# A helical minibinder against a Vibrio Arc family protein

The starting design was an 85-residue minibinder built from three helices, and modelling could not say with confidence how it sat on its target, an Arc family DNA-binding protein from Vibrio. All the structures and binding effects here were computed, and it would take experiments to confirm them.

Target sequence: MSRYKNPQYQLRMAPELKEKIQERADKAGRSLHAEIIYRLEKSIEGDLQLEDLTEKDAFQQILQVNAQIRVLTDVLDKLTLKAAVEAGKVQINKD

Starting design: MLDEVRRLMAEKGKEMEKEFNATPDNGNLIIATYERLFKSALELFDDFVKENPELSEEDKIEVLRTVLRLFADIFDGLVKEREAQ

The predicted pose of the binder on its target:
């Protein structure tokens, strides 16, 4: 039974990613290794609960919505479309 | 007029930062918080228009544009800061 240890895998990552993970590990009082495992386990746990939206996907959706907001405001500037805006052609659904 | 709107949105931004950063690392909760704060920014617009009934329709459109642009800029910053952590 002594031969049955946790499997190992040598992980290569960009320096910037390592730095970000290290910063969060320090905040949490965990080692870099523990922080990586924590986030991998949390990610897998989220999959099992539901098809929940991941943190990364939520961030991407927010940035996409903000980009659409910017496009709308830029169109209003360039085209001076007062009549179109006053006719309720705002594309953002509330609820 | 717009200086006051910018001031109110700056104060809103501090509130948004608090609530966003306090939201757990769950994508559904993060989106729900974003949606609630977006509605809160639109309520700021509605309240401003109500408190300033002399605004022309053109001025109301400019206020709305300003609120929307500031909301997007503030929240882009909040997301990017949180991603960097």
């Amino acid at each position: 039974m002594s031969r049955y240890k946790n499997p190992q895998y040598q992980l290569r990552m960009a320096p910037e990613l390592k730095e970000k993970i290290q910063e969060r590990a320090d905040k949490a009082g965990r080692s870099l290794h523990a922080e990586i495992i924590y986030r991998l386990e949390k990610s897998i746990e989220g999959d099992l609960q539901l098809e929940d939206l991941t943190e990364k996907d939520a961030f991407q959706q927010i940035l996409q919505v903000n980009a659409q907001i910017r496009v709308l405001t830029d169109v209003l500037d360039k085209l001076t479309l007062k009549a179109a805006v006053e006719a309720g052609k705002v594309q953002i659904n509330k609820d | 007029m717009l200086d006051e709107v910018r001031r109110l949105m700056a104060e809103k931004g501090k509130e948004m930062e608090k609530e966003f950063n306090a939201t757990p690392d769950n994508g559904n909760l993060i989106i729900a918080t974003y949606e609630r704060l977006f509605k809160s920014a639109l309520e700021l617009f509605d309240d401003f228009v109500k408190e300033n009934p002399e605004l022309s329709e053109e001025d109301k459109i400019e206020v709305l544009r300003t609120v929307l642009r500031l909301f997007a800029d503030i929240f882009d910053g909040l997301v990017k800061e949180r991603e960097a952590q």

Each trial was compared with the current lead, the best design up to that point, beginning with the starting design. Substitutions always refer to the binder.

## The binder's second and third helices

Trial 1 swapped in Y34H/L42F/A72E/V79A, and the design ended up a weaker binder by prediction. Helix 2 exchanged a tyrosine for histidine and a leucine for phenylalanine, while helix 3 gained a negative charge and lost some hydrophobic bulk. Neither design could be placed reliably on the target, and no single substitution could be blamed.

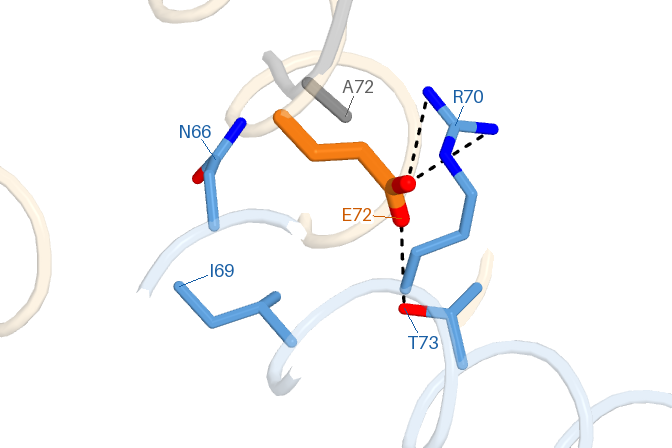
The A72E site with target residues N66, I69, R70 and T73; in close-ups the old side chain is gray, the new one orange and the target's residues blue. These views use one predicted model apiece and draw its polar contacts as dashes; only those that persist from model to model count as bonds in the text.

When A84D was introduced in trial 2, the verdict for predicted binding was no change. This put an acid near the very end of helix 3, and the binder's placement stayed uncertain.

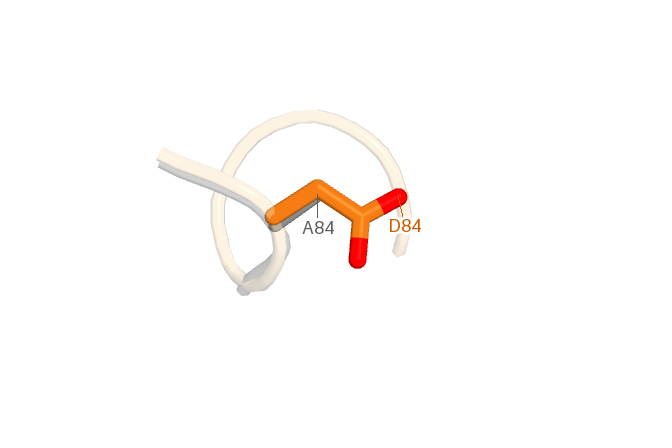
A84D, with the old binder laid onto the new pose and no target residue near enough to draw.

Trial 3 assessed Y34E, and the binder was predicted to underperform the current lead. An aromatic ring on helix 2 gave way to a flexible, charged side chain. Both variants lacking this tyrosine had now fared worse, suggesting that it mattered, though there were no dependable contacts to show why.

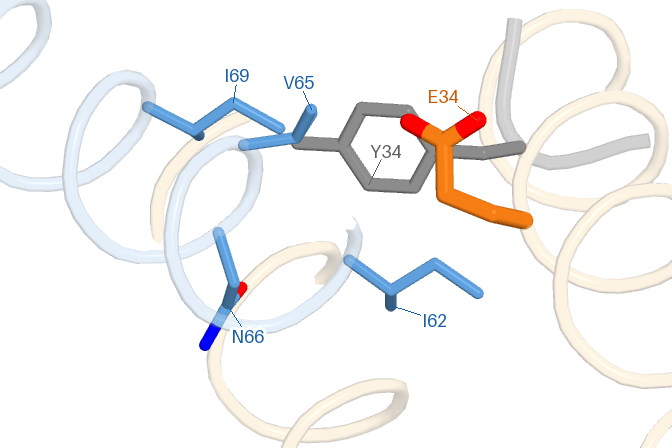
Y34E with target residues I62, V65, N66 and I69.

Looking at K39R in trial 4, the computed binding verdict was neutral. Lysine and arginine are both long and positive, so the chemistry of helix 2 changed little, and the complex remained poorly defined.

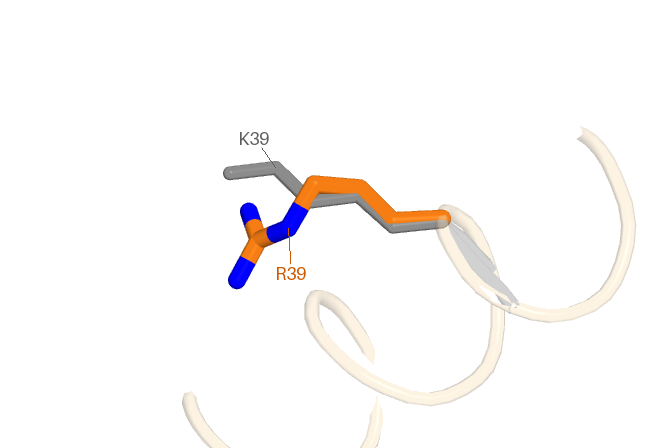
K39R, with the old binder overlaid on the new pose and no target residue within drawing range.

## The binder's loop and the helices beyond it

With N26R swapped in for trial 5, the design was expected to bind much like the current lead. A neutral amide in the loop between helices 1 and 2 became a positive side chain, without settling how the two proteins met.

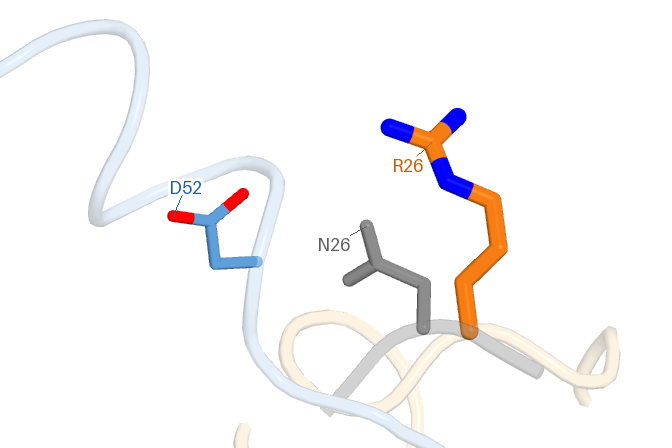
N26R with target residue D52.

Trial 6 introduced D25Y, and the verdict for modelled binding was no change. The neighbouring loop position lost its negative charge and took on a bulky ring, and the binder's position was still in doubt.

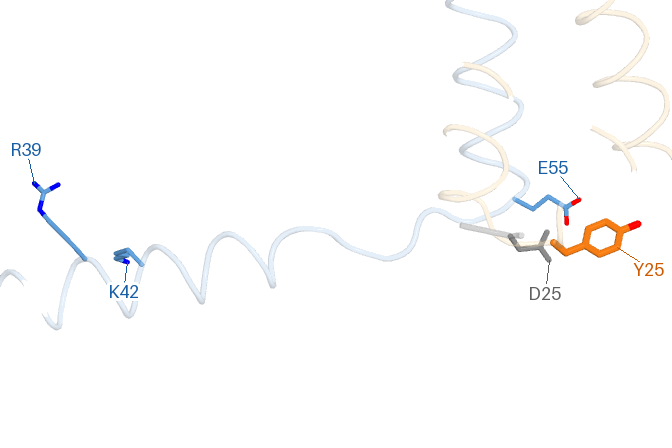
D25Y with target residues R39, K42 and E55.

Assessed in trial 7, R82F underperformed the current lead in predicted binding. Late in helix 3, a side chain capable of salt bridges became a hydrophobic ring. The lost charge may have been useful, but the models were too uncertain to identify a partner for it.

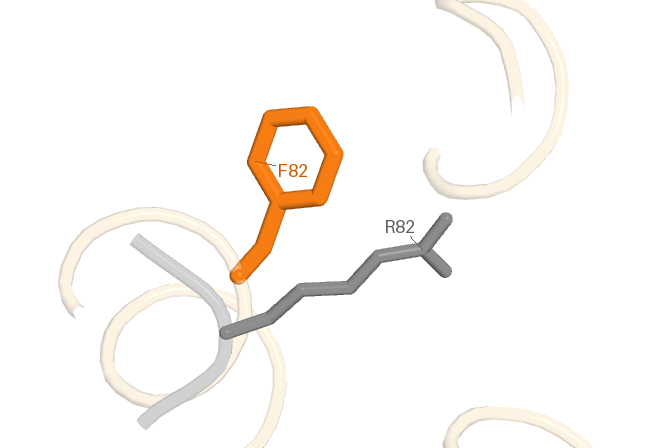
R82F, with the old binder laid onto the new pose and no target residue close enough to show.

For N28S in trial 8, the predicted binding verdict was neutral. One small polar residue replaced another at the start of helix 2, and no trustworthy arrangement emerged.

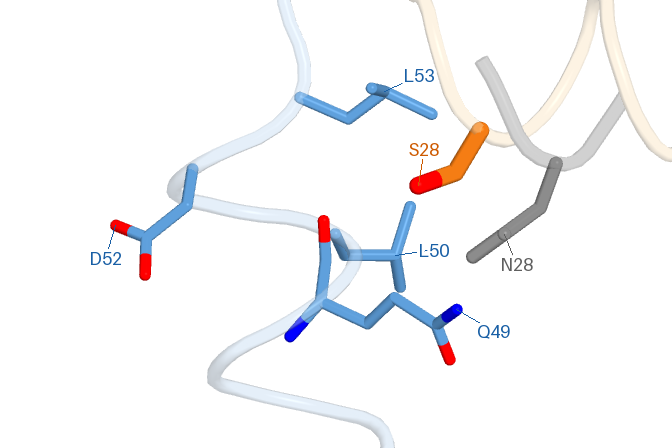
N28S with target residues Q49, L50, D52 and L53.

Trial 9 swapped in L42Q, and the design ended up binding about as well as the current lead in the calculations. Helix 2 traded a hydrophobic side chain for a polar one, again with no reliable contacts to interpret.

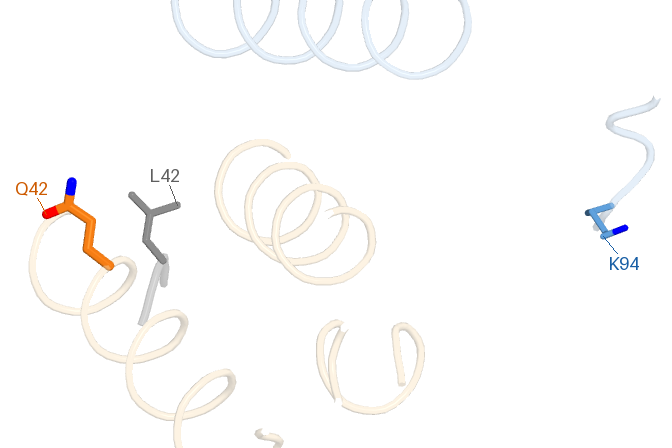
L42Q with target residue K94.

When D25S was introduced in trial 10, the verdict for predicted binding was a large improvement, and this design became the current lead. The binder now sat in a well-defined position, with its S25 hydrogen-bonded to target E55. An aspartate there would probably have repelled that glutamate. Yet tyrosine had also removed the charge, to no benefit, so the likelier explanation was that serine combined neutrality with a short side chain that held its hydroxyl at a suitable distance.

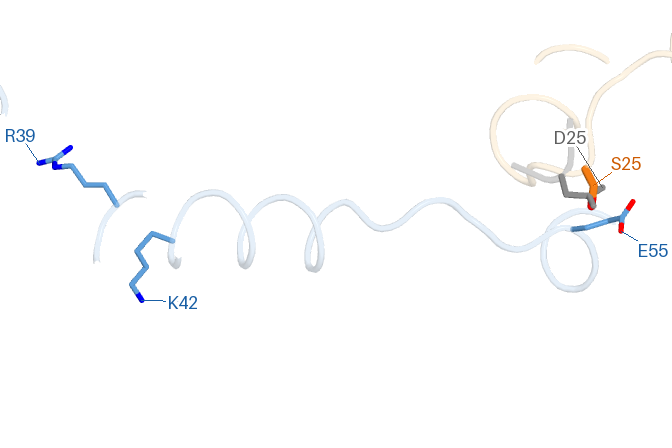
D25S with target residues R39, K42 and E55.

## Helix 3 and the edge of the loop

Trial 11 assessed E58I, and the binder was predicted to outperform the current lead. Early in helix 3, the glutamate had only grazed target T80 and K89, whereas the isoleucine rested against target A83. A branched hydrocarbon suits the methyl group of an alanine, which may explain the gain. Farther along, binder R65 also acquired a salt bridge to target D77. E58I was carried forward with D25S.

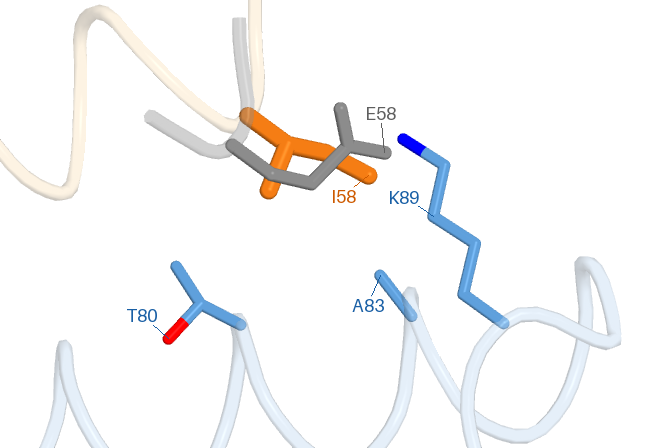
E58I with target residues T80, A83 and K89.

Looking at N28S/R65I/F75T/E83M in trial 12, the computed binding verdict was favorable, and all four substitutions entered the current lead. Binder S28 kept the asparagine's hydrogen bond to the backbone of target L50 and also nestled against that residue. Binder I65 lay against target T73, L76 and D77, as the arginine had, but gave up the salt bridge. Binder R69 now paired with D77 instead and was no longer close to the like charge of target R70.

At binder position 75, phenylalanine had leaned on target I62, while threonine hydrogen-bonded to target N66. At position 83, methionine kept the glutamate's contact with target F59, offering that ring a more hydrophobic partner. Elsewhere, binder A72 gained a backbone hydrogen bond to target R70, while binder I31 and F38 lost their packing against target I62 and I69, respectively. Better-matched polar partners plausibly outweighed those losses, but the credit belonged to the group. N28S had been neutral alone, although that was in a binder with no settled position.

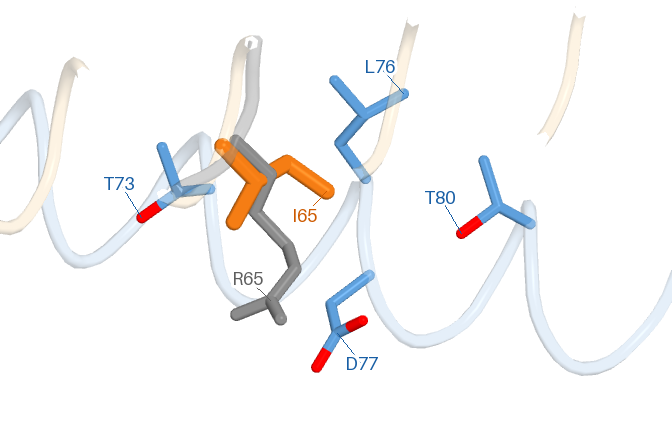
The R65I site with target residues T73, L76, D77 and T80.

With N26Y/I61S swapped in for trial 13, the design ended up a stronger predicted binder and became the current lead. In the loop, N26 had brushed target L50 and L53, and the tyrosine found no lasting partner. On helix 3, S61 stayed against target T80, as the isoleucine had, and added a hydrogen bond to it, while binder I65 slipped away from target T73. Serine is a natural partner for a polar threonine, so the new bond was the more visible explanation, but neither substitution was tested alone.

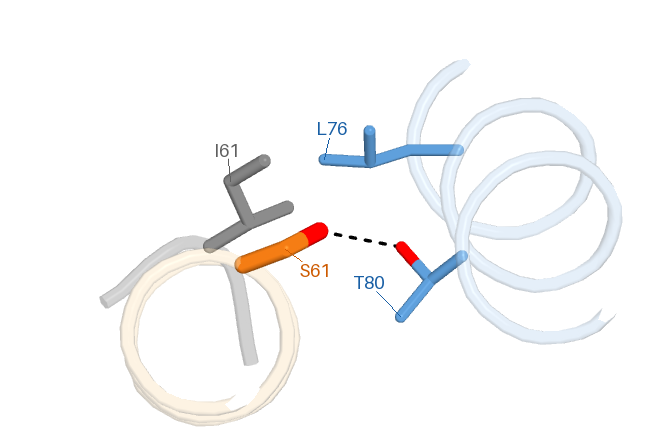
The I61S site with target residues L76 and T80.

## The start of helix 2 and the face of helix 3

Trial 14 introduced S28K, and the verdict for predicted binding was severe impairment. The serine had been tucked against target L50, but the lysine made no persistent contact, and the hydrogen bond from binder S25 to target E55 disappeared. New packing of binder F38, A72 and K80 against target I69, R70 and L63, respectively, did not compensate. Since asparagine and serine had both fitted here, the long, charged lysine probably unsettled the adjoining loop. The current lead kept S28.

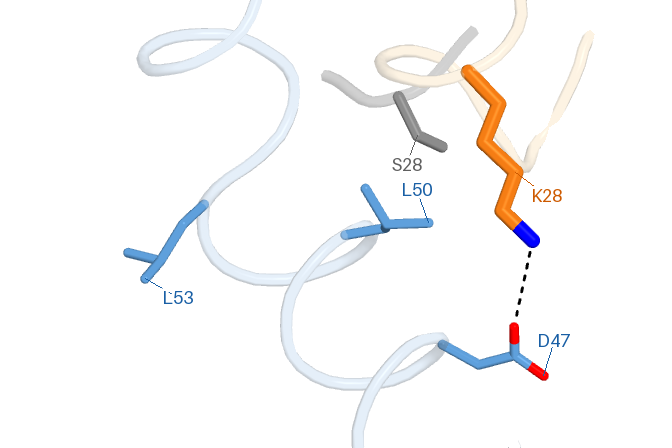
S28K with target residues D47, L50 and L53.

Assessed in trial 15, V79I performed like the current lead in modelled binding. On helix 3, both side chains sat against the hydrophobic patch formed by target F59, I62 and L63, and in the variant binder I31 regained contact with I62. Valine apparently covered the patch well enough already, and it stayed.

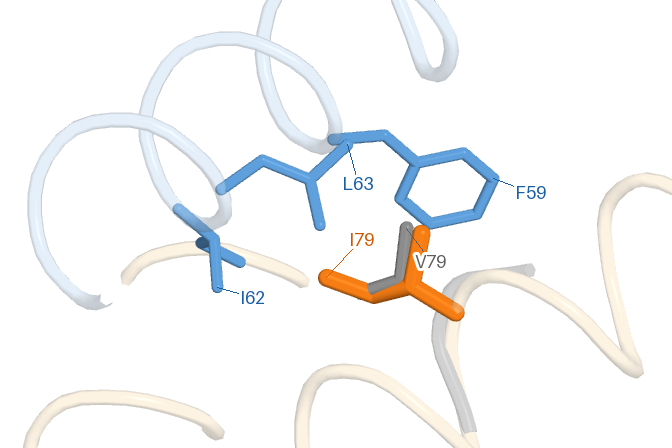
V79I with target residues F59, I62 and L63.

For L64F/F71W in trial 16, the predicted binding verdict was strongly unfavorable. Both substitutions enlarged side chains on helix 3, yet both reduced their contact with the target. Binder L64 had just reached target L76, and the phenylalanine held on to nothing. Binder F71 had packed against target I69, whereas tryptophan only skimmed I69 and N66. Binder I31, I65 and K80 picked up contacts with target I62, T73 and L63, respectively, suggesting that the extra bulk had shifted the binder. The two effects could not be separated, and neither substitution was kept.

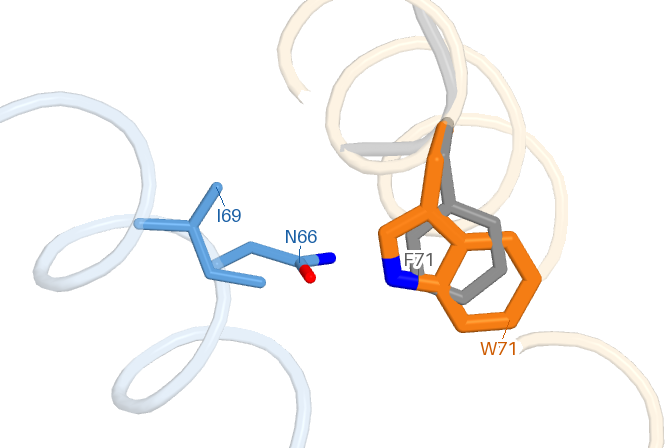
The F71W site with target residues N66 and I69, the old binder laid onto the new pose.

## The whole interface

The best design overall was the one from trial 13, carrying D25S/N26Y/N28S/E58I/I61S/R65I/F75T/E83M. It was predicted to bind far better than the starting design, and its interface was modelled with confidence.

Final design: MLDEVRRLMAEKGKEMEKEFNATPSYGSLIIATYERLFKSALELFDDFVKENPELSEIDKSEVLITVLRLFADITDGLVKERMAQ

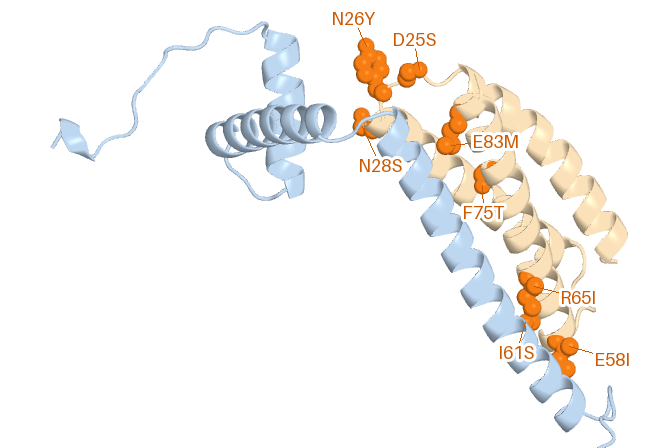
The whole final complex, with the target pale blue, the binder pale orange and the side chains that differ from the start as orange spheres.

So what did this target want from a binder? First, the predictions favored hydrophobic cover for the helical stretch from target A58 to I69. Binder F20, I30, V79 and M83 gathered around target F59, and binder F71 met target I69. Binder Y34 lay across target I62 and V65 while hydrogen-bonding to target N66, a double role that may explain why glutamate served poorly there. Farther along, aliphatic side chains fitted, with binder I65 against target L76 and binder I58 against target A83 and A84.

Second, they favored matched polar partners beside that hydrophobic strip. Binder T75 and D76 hydrogen-bonded to target N66, and binder S61 to target T80. The binder's acidic D73 and D76 paired with target R70, and its D59 with target K89. Its basic R69 paired with target D74 and D77, and its R82 with target E55, a salt bridge that phenylalanine could not have made.

Third, they favored small, uncharged polar residues in and beside the loop, with binder S25 bonding to target E55 and binder S28 fitting against target L50. They argued against aspartate or tyrosine at binder position 25, lysine at 28, giving up Y34 or R82, and enlarging positions 64 and 71 together.